The target is a PDEase domain-containing protein from Naviculales; the sequence shown may be just one domain of it.

Target sequence: MQHWHVYRKWNEKFFRECYKAYQDGRAEQNPVDGWYKGEIGFFDFYIIPLAKKLKECGVFGKSSDEYLNYAMTNRKEWERRGEEVVAEMVQSFHSKE

Its site is mostly helical, with aromatic and aliphatic side chains bordered by charged residues and loops. The binder is a nanobody, numbered sequentially rather than by an antibody scheme.

Starting design: QVQLQESGGGLVQAGGSLRLSCAASGNPFILIKMGWYRQAPGKEREFVAGIIRIYALYADSVKGRFTISRDNAKNTVYLQMNSLKPEDTAVYYCAAFQYFDLEDYWGQGTQVTVSS

All structures and effects here come from computation, not experiment. Each design is compared with the working design, the best so far, which changes only when outranked.

## Positions 55, 99 and 100

What happens with alanine in place of the binder's Tyr55, arginine in place of Tyr99 and isoleucine in place of Phe100?

Prediction: The design ranks far lower, with no reliable pose. Tyr55 originally lies against the target's Pro31 and Trp35, the other two rings against its Tyr7 and Trp10. Losing aromatic packing may be responsible, but no mutation can be singled out.

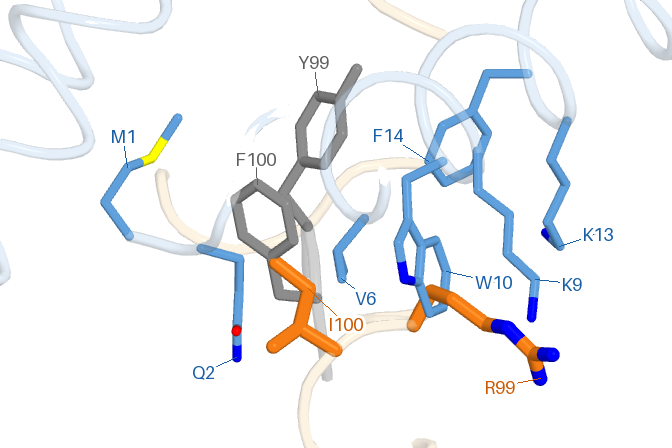
Arg99 and Ile100 overlaid on the earlier pose near the target's Trp10 and Phe14, with old side chains gray, new ones orange and target residues blue. Here and below, any dashes link polar atoms that lie close in one sampled model; the discussion ignores those that don't recur across predictions.

## Position 29

Does tyrosine in place of the binder's Phe29 matter?

Prediction: The rank holds steady. The ring leaves the target's Tyr67 for its Leu50, Leu54 and Phe60, apparently an even trade.

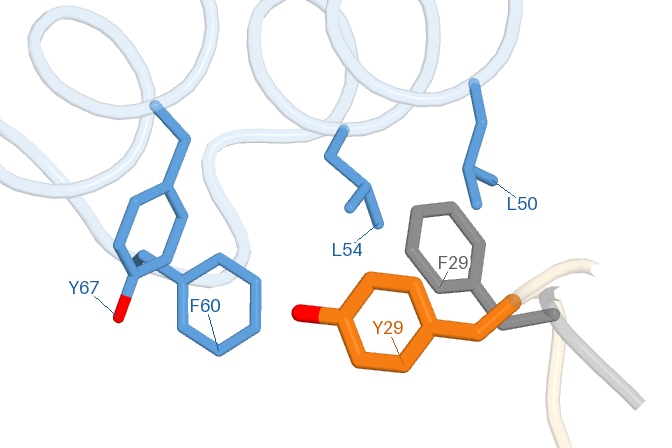
Tyrosine in place of Phe29, with the target's Leu50, Leu54, Phe60 and Tyr67.

## Position 52

How does methionine in place of the binder's Ile52 fare?

Prediction: The predicted effect is strongly negative, and the pose becomes uncertain. Isoleucine fits against the target's Phe14, Glu17 and Cys18, where a longer, unbranched chain may not settle.

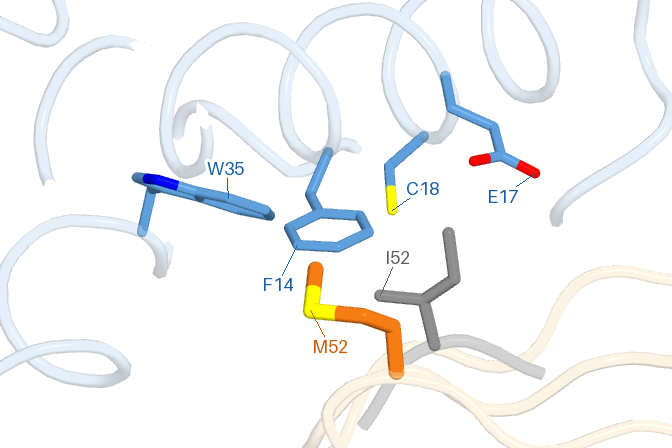
Methionine in place of Ile52, with the target's Phe14, Glu17 and Cys18.

## Position 30

What about leucine in place of the binder's Ile30?

Prediction: Predicted affinity hardly moves. Leucine keeps the target's Ile47 and exchanges its Phe42 and Leu50 for Tyr46, so this pose seems to accept either isomer.

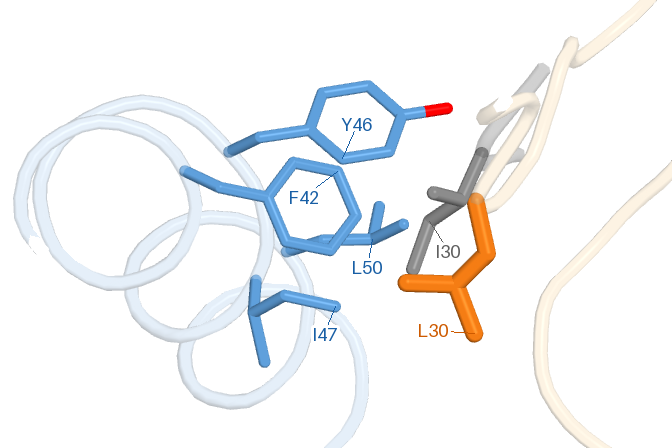
Leucine in place of Ile30, with the target's Phe42, Tyr46, Ile47 and Leu50.

## Position 53

What does tryptophan in place of the binder's Arg53 do?

Prediction: Predicted affinity falls. Tryptophan keeps a hydrogen bond to the target's Gly38 backbone and reaches its Phe42 and Tyr46. That probably fails to repay the lost Glu39 salt bridge and Trp35 packing.

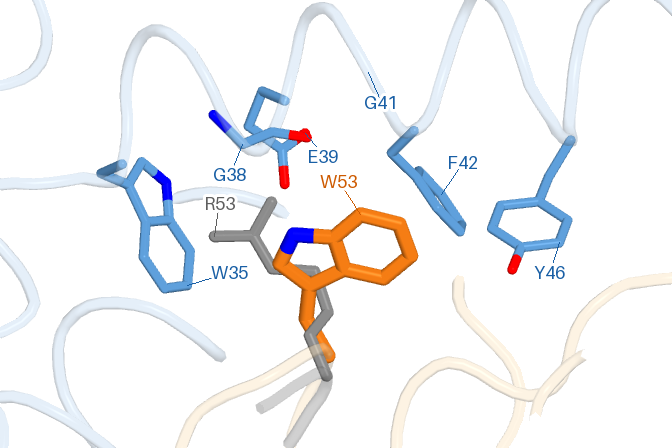
Tryptophan in place of Arg53, with the target's Trp35, Gly38, Glu39 and Phe42.

## Position 32

Does valine in place of the binder's Ile32 change anything?

Prediction: The design ranks about level. Though a carbon shorter, valine still reaches the target's Phe14 and Phe42.

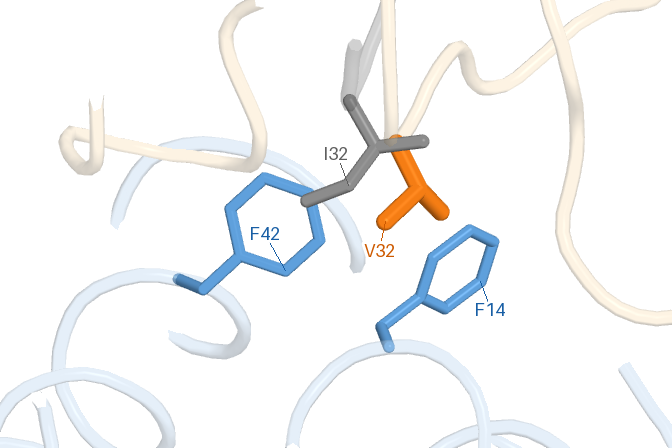
Valine in place of Ile32, with the target's Phe14 and Phe42.

## Positions 32, 33 and 55

What if valine in place of the binder's Ile32 comes with glutamine in place of Lys33 and leucine in place of Tyr55?

Prediction: The rank drops sharply, and no dependable pose emerges. Valine alone is tolerated, so suspicion falls on losing lysine's salt bridge to the target's Glu17, tyrosine's broad packing, or both.

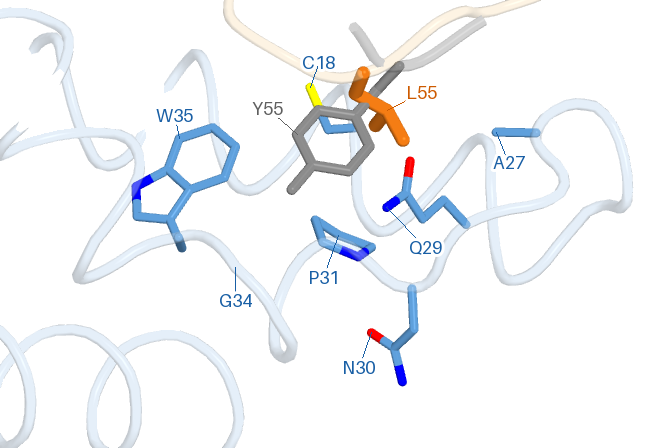
Leucine in place of Tyr55, with the target's Cys18, Gln29, Pro31 and Trp35.

## Positions 30, 58 and 99

What follows from glycine in place of the binder's Ile30, arginine in place of Tyr58 and phenylalanine in place of Tyr99?

Prediction: Predicted affinity rises, and this becomes the working design. The pose shifts. Gly30 gives up side-chain packing but hydrogen-bonds through its backbone to the target's Tyr46. Arg58 keeps the backbone bond to the target's Arg26 and adds a salt bridge to its Glu28. Phe99, lacking a hydroxyl, reaches the target's nonpolar Phe43 and Ile47.

The binder's Phe97 now meets the target's Trp10 and Phe14, while Phe100 moves to the hydrophobic patch around the target's Leu50, Phe60 and Tyr67. The credit cannot be divided among the mutations.

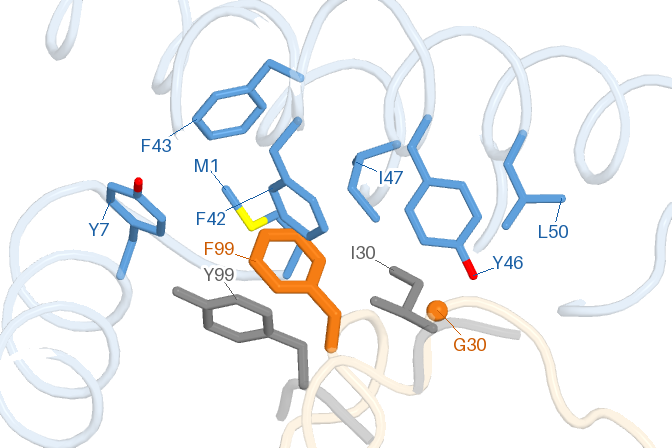
Phe99 and Gly30, with the target's Tyr7, Phe42, Phe43, Tyr46 and Ile47.

## Position 100

What is the effect of aspartate in place of the binder's Phe100?

Prediction: The design ranks lower. A carboxylate is poorly suited to the hydrophobic patch, which may explain why the pose shifts and aspartate ends up against the target's Trp10. The binder also loses its Gly30 hydrogen bond and Phe97 packing.

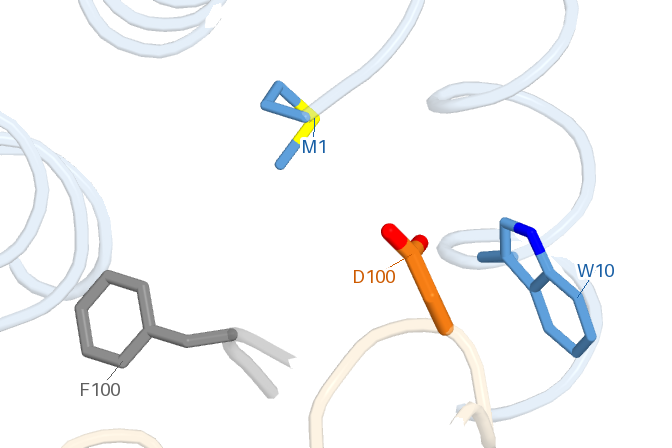
Aspartate in place of Phe100 near the target's Met1 and Trp10, with the old binder overlaid on the new pose.

## Positions 53, 57 and 100

How about leucine in place of the binder's Arg53, isoleucine in place of Leu57 and leucine in place of Phe100?

Prediction: The predicted effect is negative. Ile57 keeps the same partners, but Leu53 trades the salt bridge with the target's Glu39 for nonpolar packing, and Leu100 covers less of the hydrophobic patch. Either loss could contribute.

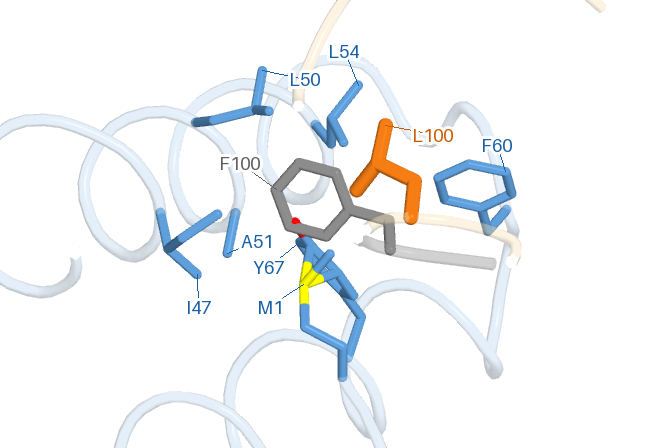
Leucine in place of Phe100, with the target's Leu50, Leu54, Phe60 and Tyr67.

## Positions 32, 54 and 102

What comes of methionine in place of the binder's Ile32, tyrosine in place of Ile54 and phenylalanine in place of Leu102?

Prediction: Predicted affinity declines. Met32 retains its partners and Tyr54 only grazes the target, while Phe102 spreads onto the target's Met1, Val6 and Tyr7. The binder's Lys33 now sits near the target's Lys13, so repulsion may offset the added packing.

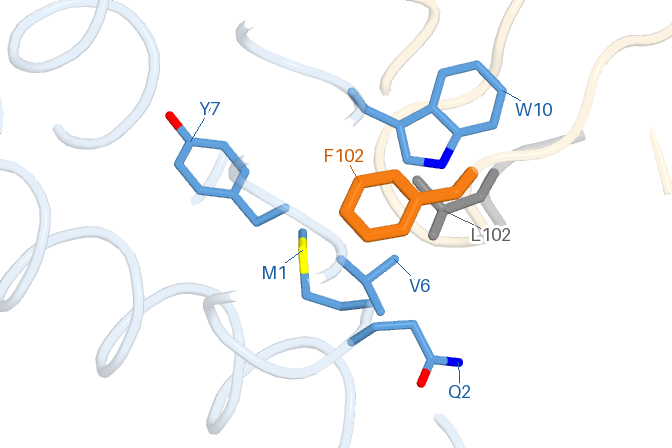
Phenylalanine in place of Leu102, with the target's Met1, Val6, Tyr7 and Trp10.

## Position 53

How does tyrosine in place of the binder's Arg53 compare?

Prediction: It ranks higher and becomes the working design. A hydrogen bond replaces the salt bridge to the target's Glu39, and the ring rests on its Trp35 and Phe42. Tyrosine probably benefits from combining packing with a polar link to Glu39, which neither tryptophan nor leucine makes.

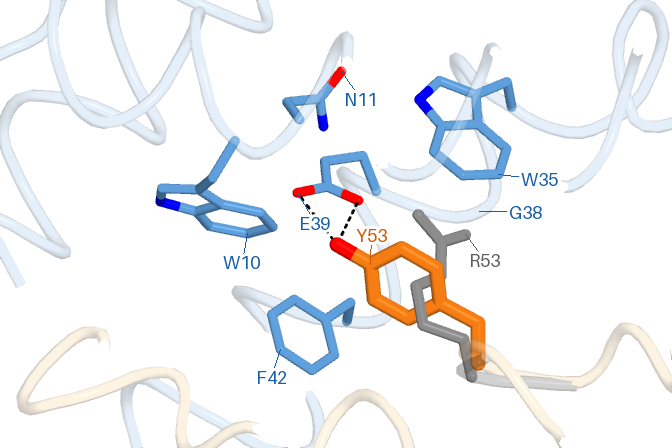
Tyrosine in place of Arg53, with the target's Trp35, Glu39 and Phe42.

## Position 54

Does arginine in place of the binder's Ile54 make a difference?

Prediction: The predicted effect is neutral. Both residues merely brush the target near its Gln29, and the new charge finds no partner.

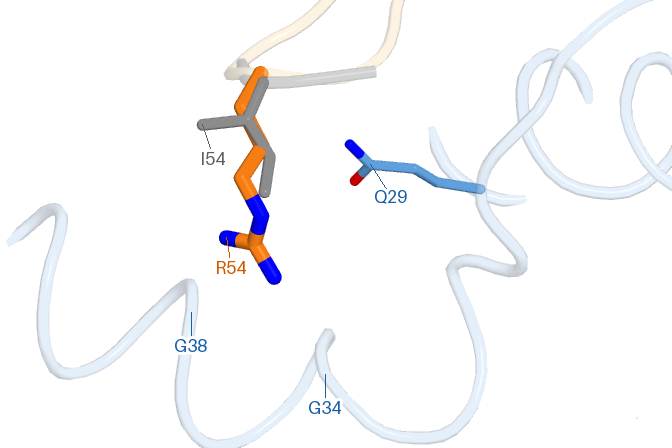
Arginine in place of Ile54, with the target's Gln29, Gly34 and Gly38.

## Position 56

And lysine in place of the binder's Ala56?

Prediction: The rank is essentially unchanged. Like alanine, lysine only skims the target's loop at Arg26 and Ala27. The binder's Arg58 regains a salt bridge with the target's Glu28, without evident benefit.

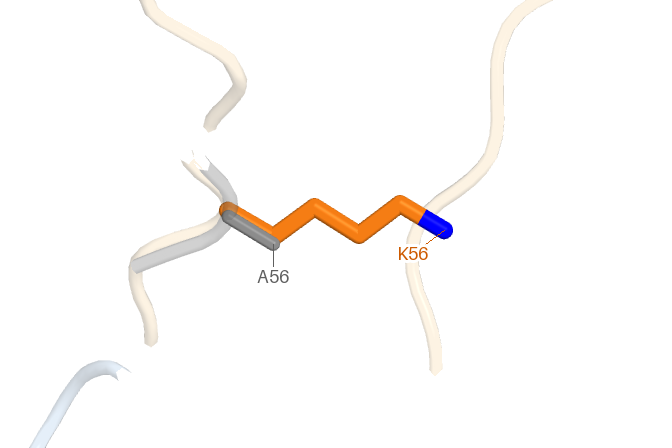
Lysine in place of Ala56, with no target residue close enough to draw.

## Positions 58, 100 and 101

What results from tyrosine in place of the binder's Arg58, threonine in place of Phe100 and tyrosine in place of Asp101?

Prediction: This design ranks lower. Tyr58 preserves the backbone bond and Tyr101 finds no lasting contact. Small, polar Thr100 scarcely reaches the hydrophobic patch, and Phe99 loses the target's Phe43 and Ile47. Lost packing is a likely cause, though no mutation is isolated.

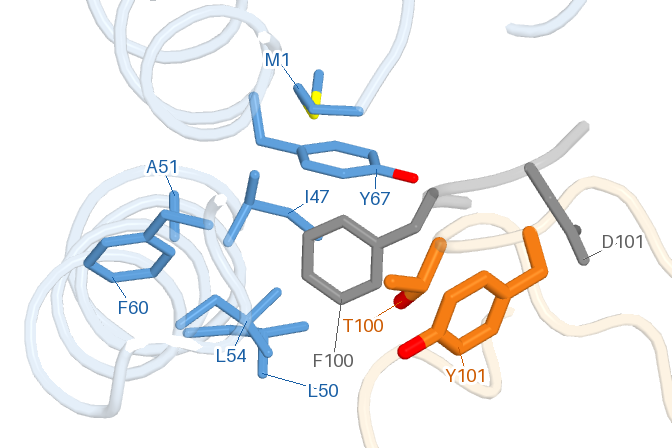
Thr100 and Tyr101, with the target's Ile47, Leu50, Phe60 and Tyr67.

## Position 102

What does alanine in place of the binder's Leu102 bring?

Prediction: The predicted effect is positive, making this the working design. Leucine presses on the target's Gln2 and Trp10, whereas alanine makes only glancing contact. The binder's Phe29 gains the target's Val59. Less bulk may let the binder settle better, though the contacts do not clearly explain the gain.

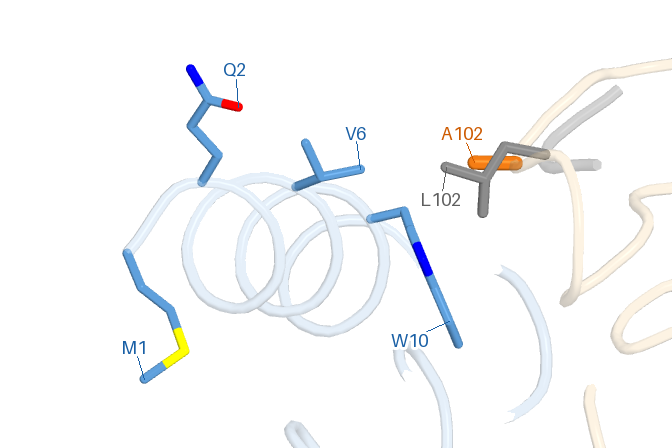
Alanine in place of Leu102, with the target's Gln2, Val6 and Trp10.

## Position 27

How does tryptophan in place of the binder's Asn27 rank?

Prediction: It comes out about even. Tryptophan keeps the target's Phe60 and adds its Leu54, but the binder's Phe29 and Phe100 both lose Leu54, so packing seems merely redistributed.

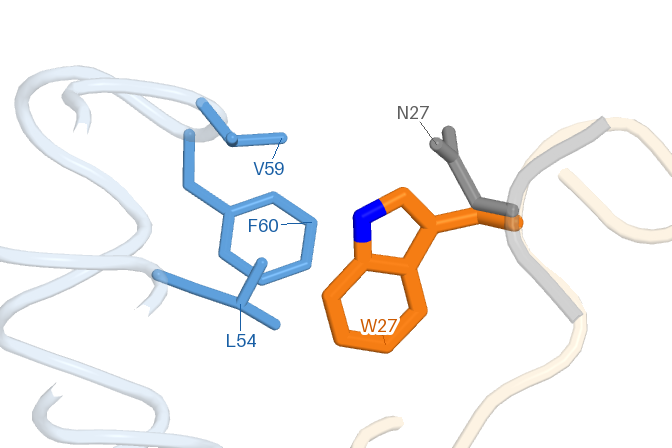
Tryptophan in place of Asn27, with the target's Leu54, Val59 and Phe60.

## Position 97

What happens with leucine in place of the binder's Phe97?

Prediction: Predicted affinity falls steeply. Leucine keeps the target's Phe14 but loses its Trp10, and the binder's Asn27, Phe29 and Ile32 shed contacts too. A ring bridging both aromatics may steady the wider interface.

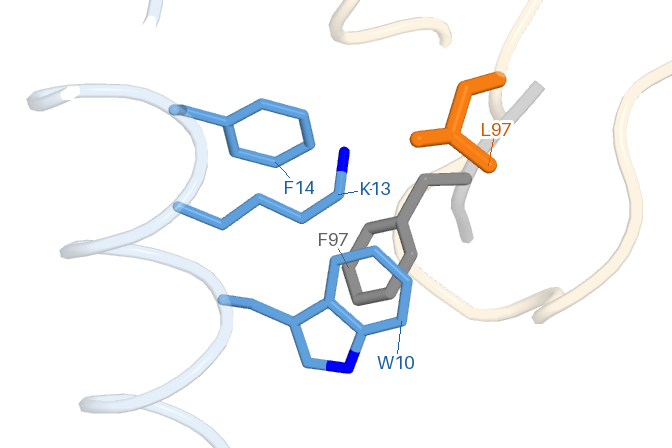
Leucine in place of Phe97, with the target's Trp10 and Phe14.

## Position 30

What about leucine in place of the binder's Gly30?

Prediction: The design ranks much lower. Leucine packs against the target's Phe42, Tyr46 and Ile47, but the backbone hydrogen bond to Tyr46 disappears, along with contacts from the binder's Asn27, Phe29 and Ile32. Leucine is tolerated in the starting pose, so the shifted pose probably leaves less room.

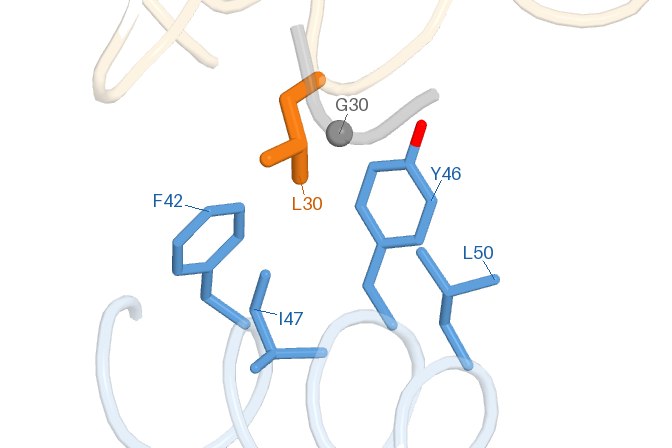
Leucine in place of Gly30, with the target's Phe42, Tyr46 and Ile47.

## What the target wants

The best design carries Gly30, Tyr53, Arg58, Phe99 and Ala102. It ranks far above the start, with a confidently predicted interface.

Final design: QVQLQESGGGLVQAGGSLRLSCAASGNPFGLIKMGWYRQAPGKEREFVAGIIYIYALRADSVKGRFTISRDNAKNTVYLQMNSLKPEDTAVYYCAAFQFFDAEDYWGQGTQVTVSS

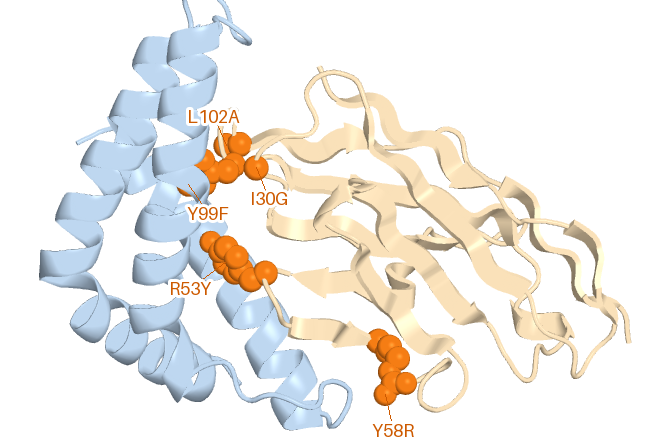
The final complex, with the target pale blue, the binder pale orange and side chains that differ from the start as orange spheres.

The predictions favor aromatic rings in the binder's CDR3: Phe97 across the target's Trp10 and Phe14, Phe99 against its Phe42, Phe43 and Ile47, and Phe100 on the patch around its Leu50, Phe60 and Tyr67. In CDR2 they favor branched Ile52 and a tyrosine at 53 that both packs and hydrogen-bonds to the target's Glu39. The binder's Tyr55 and salt-bridging Lys33 also look worth keeping, though they are changed only in combinations.

In the final pose, the predictions prefer glycine at binder position 30 and alanine at 102, while 27, 54 and 56 tolerate the larger residues tried. They argue against methionine at 52, leucine at 97, a negative charge at 100, and added bulk that costs a polar contact.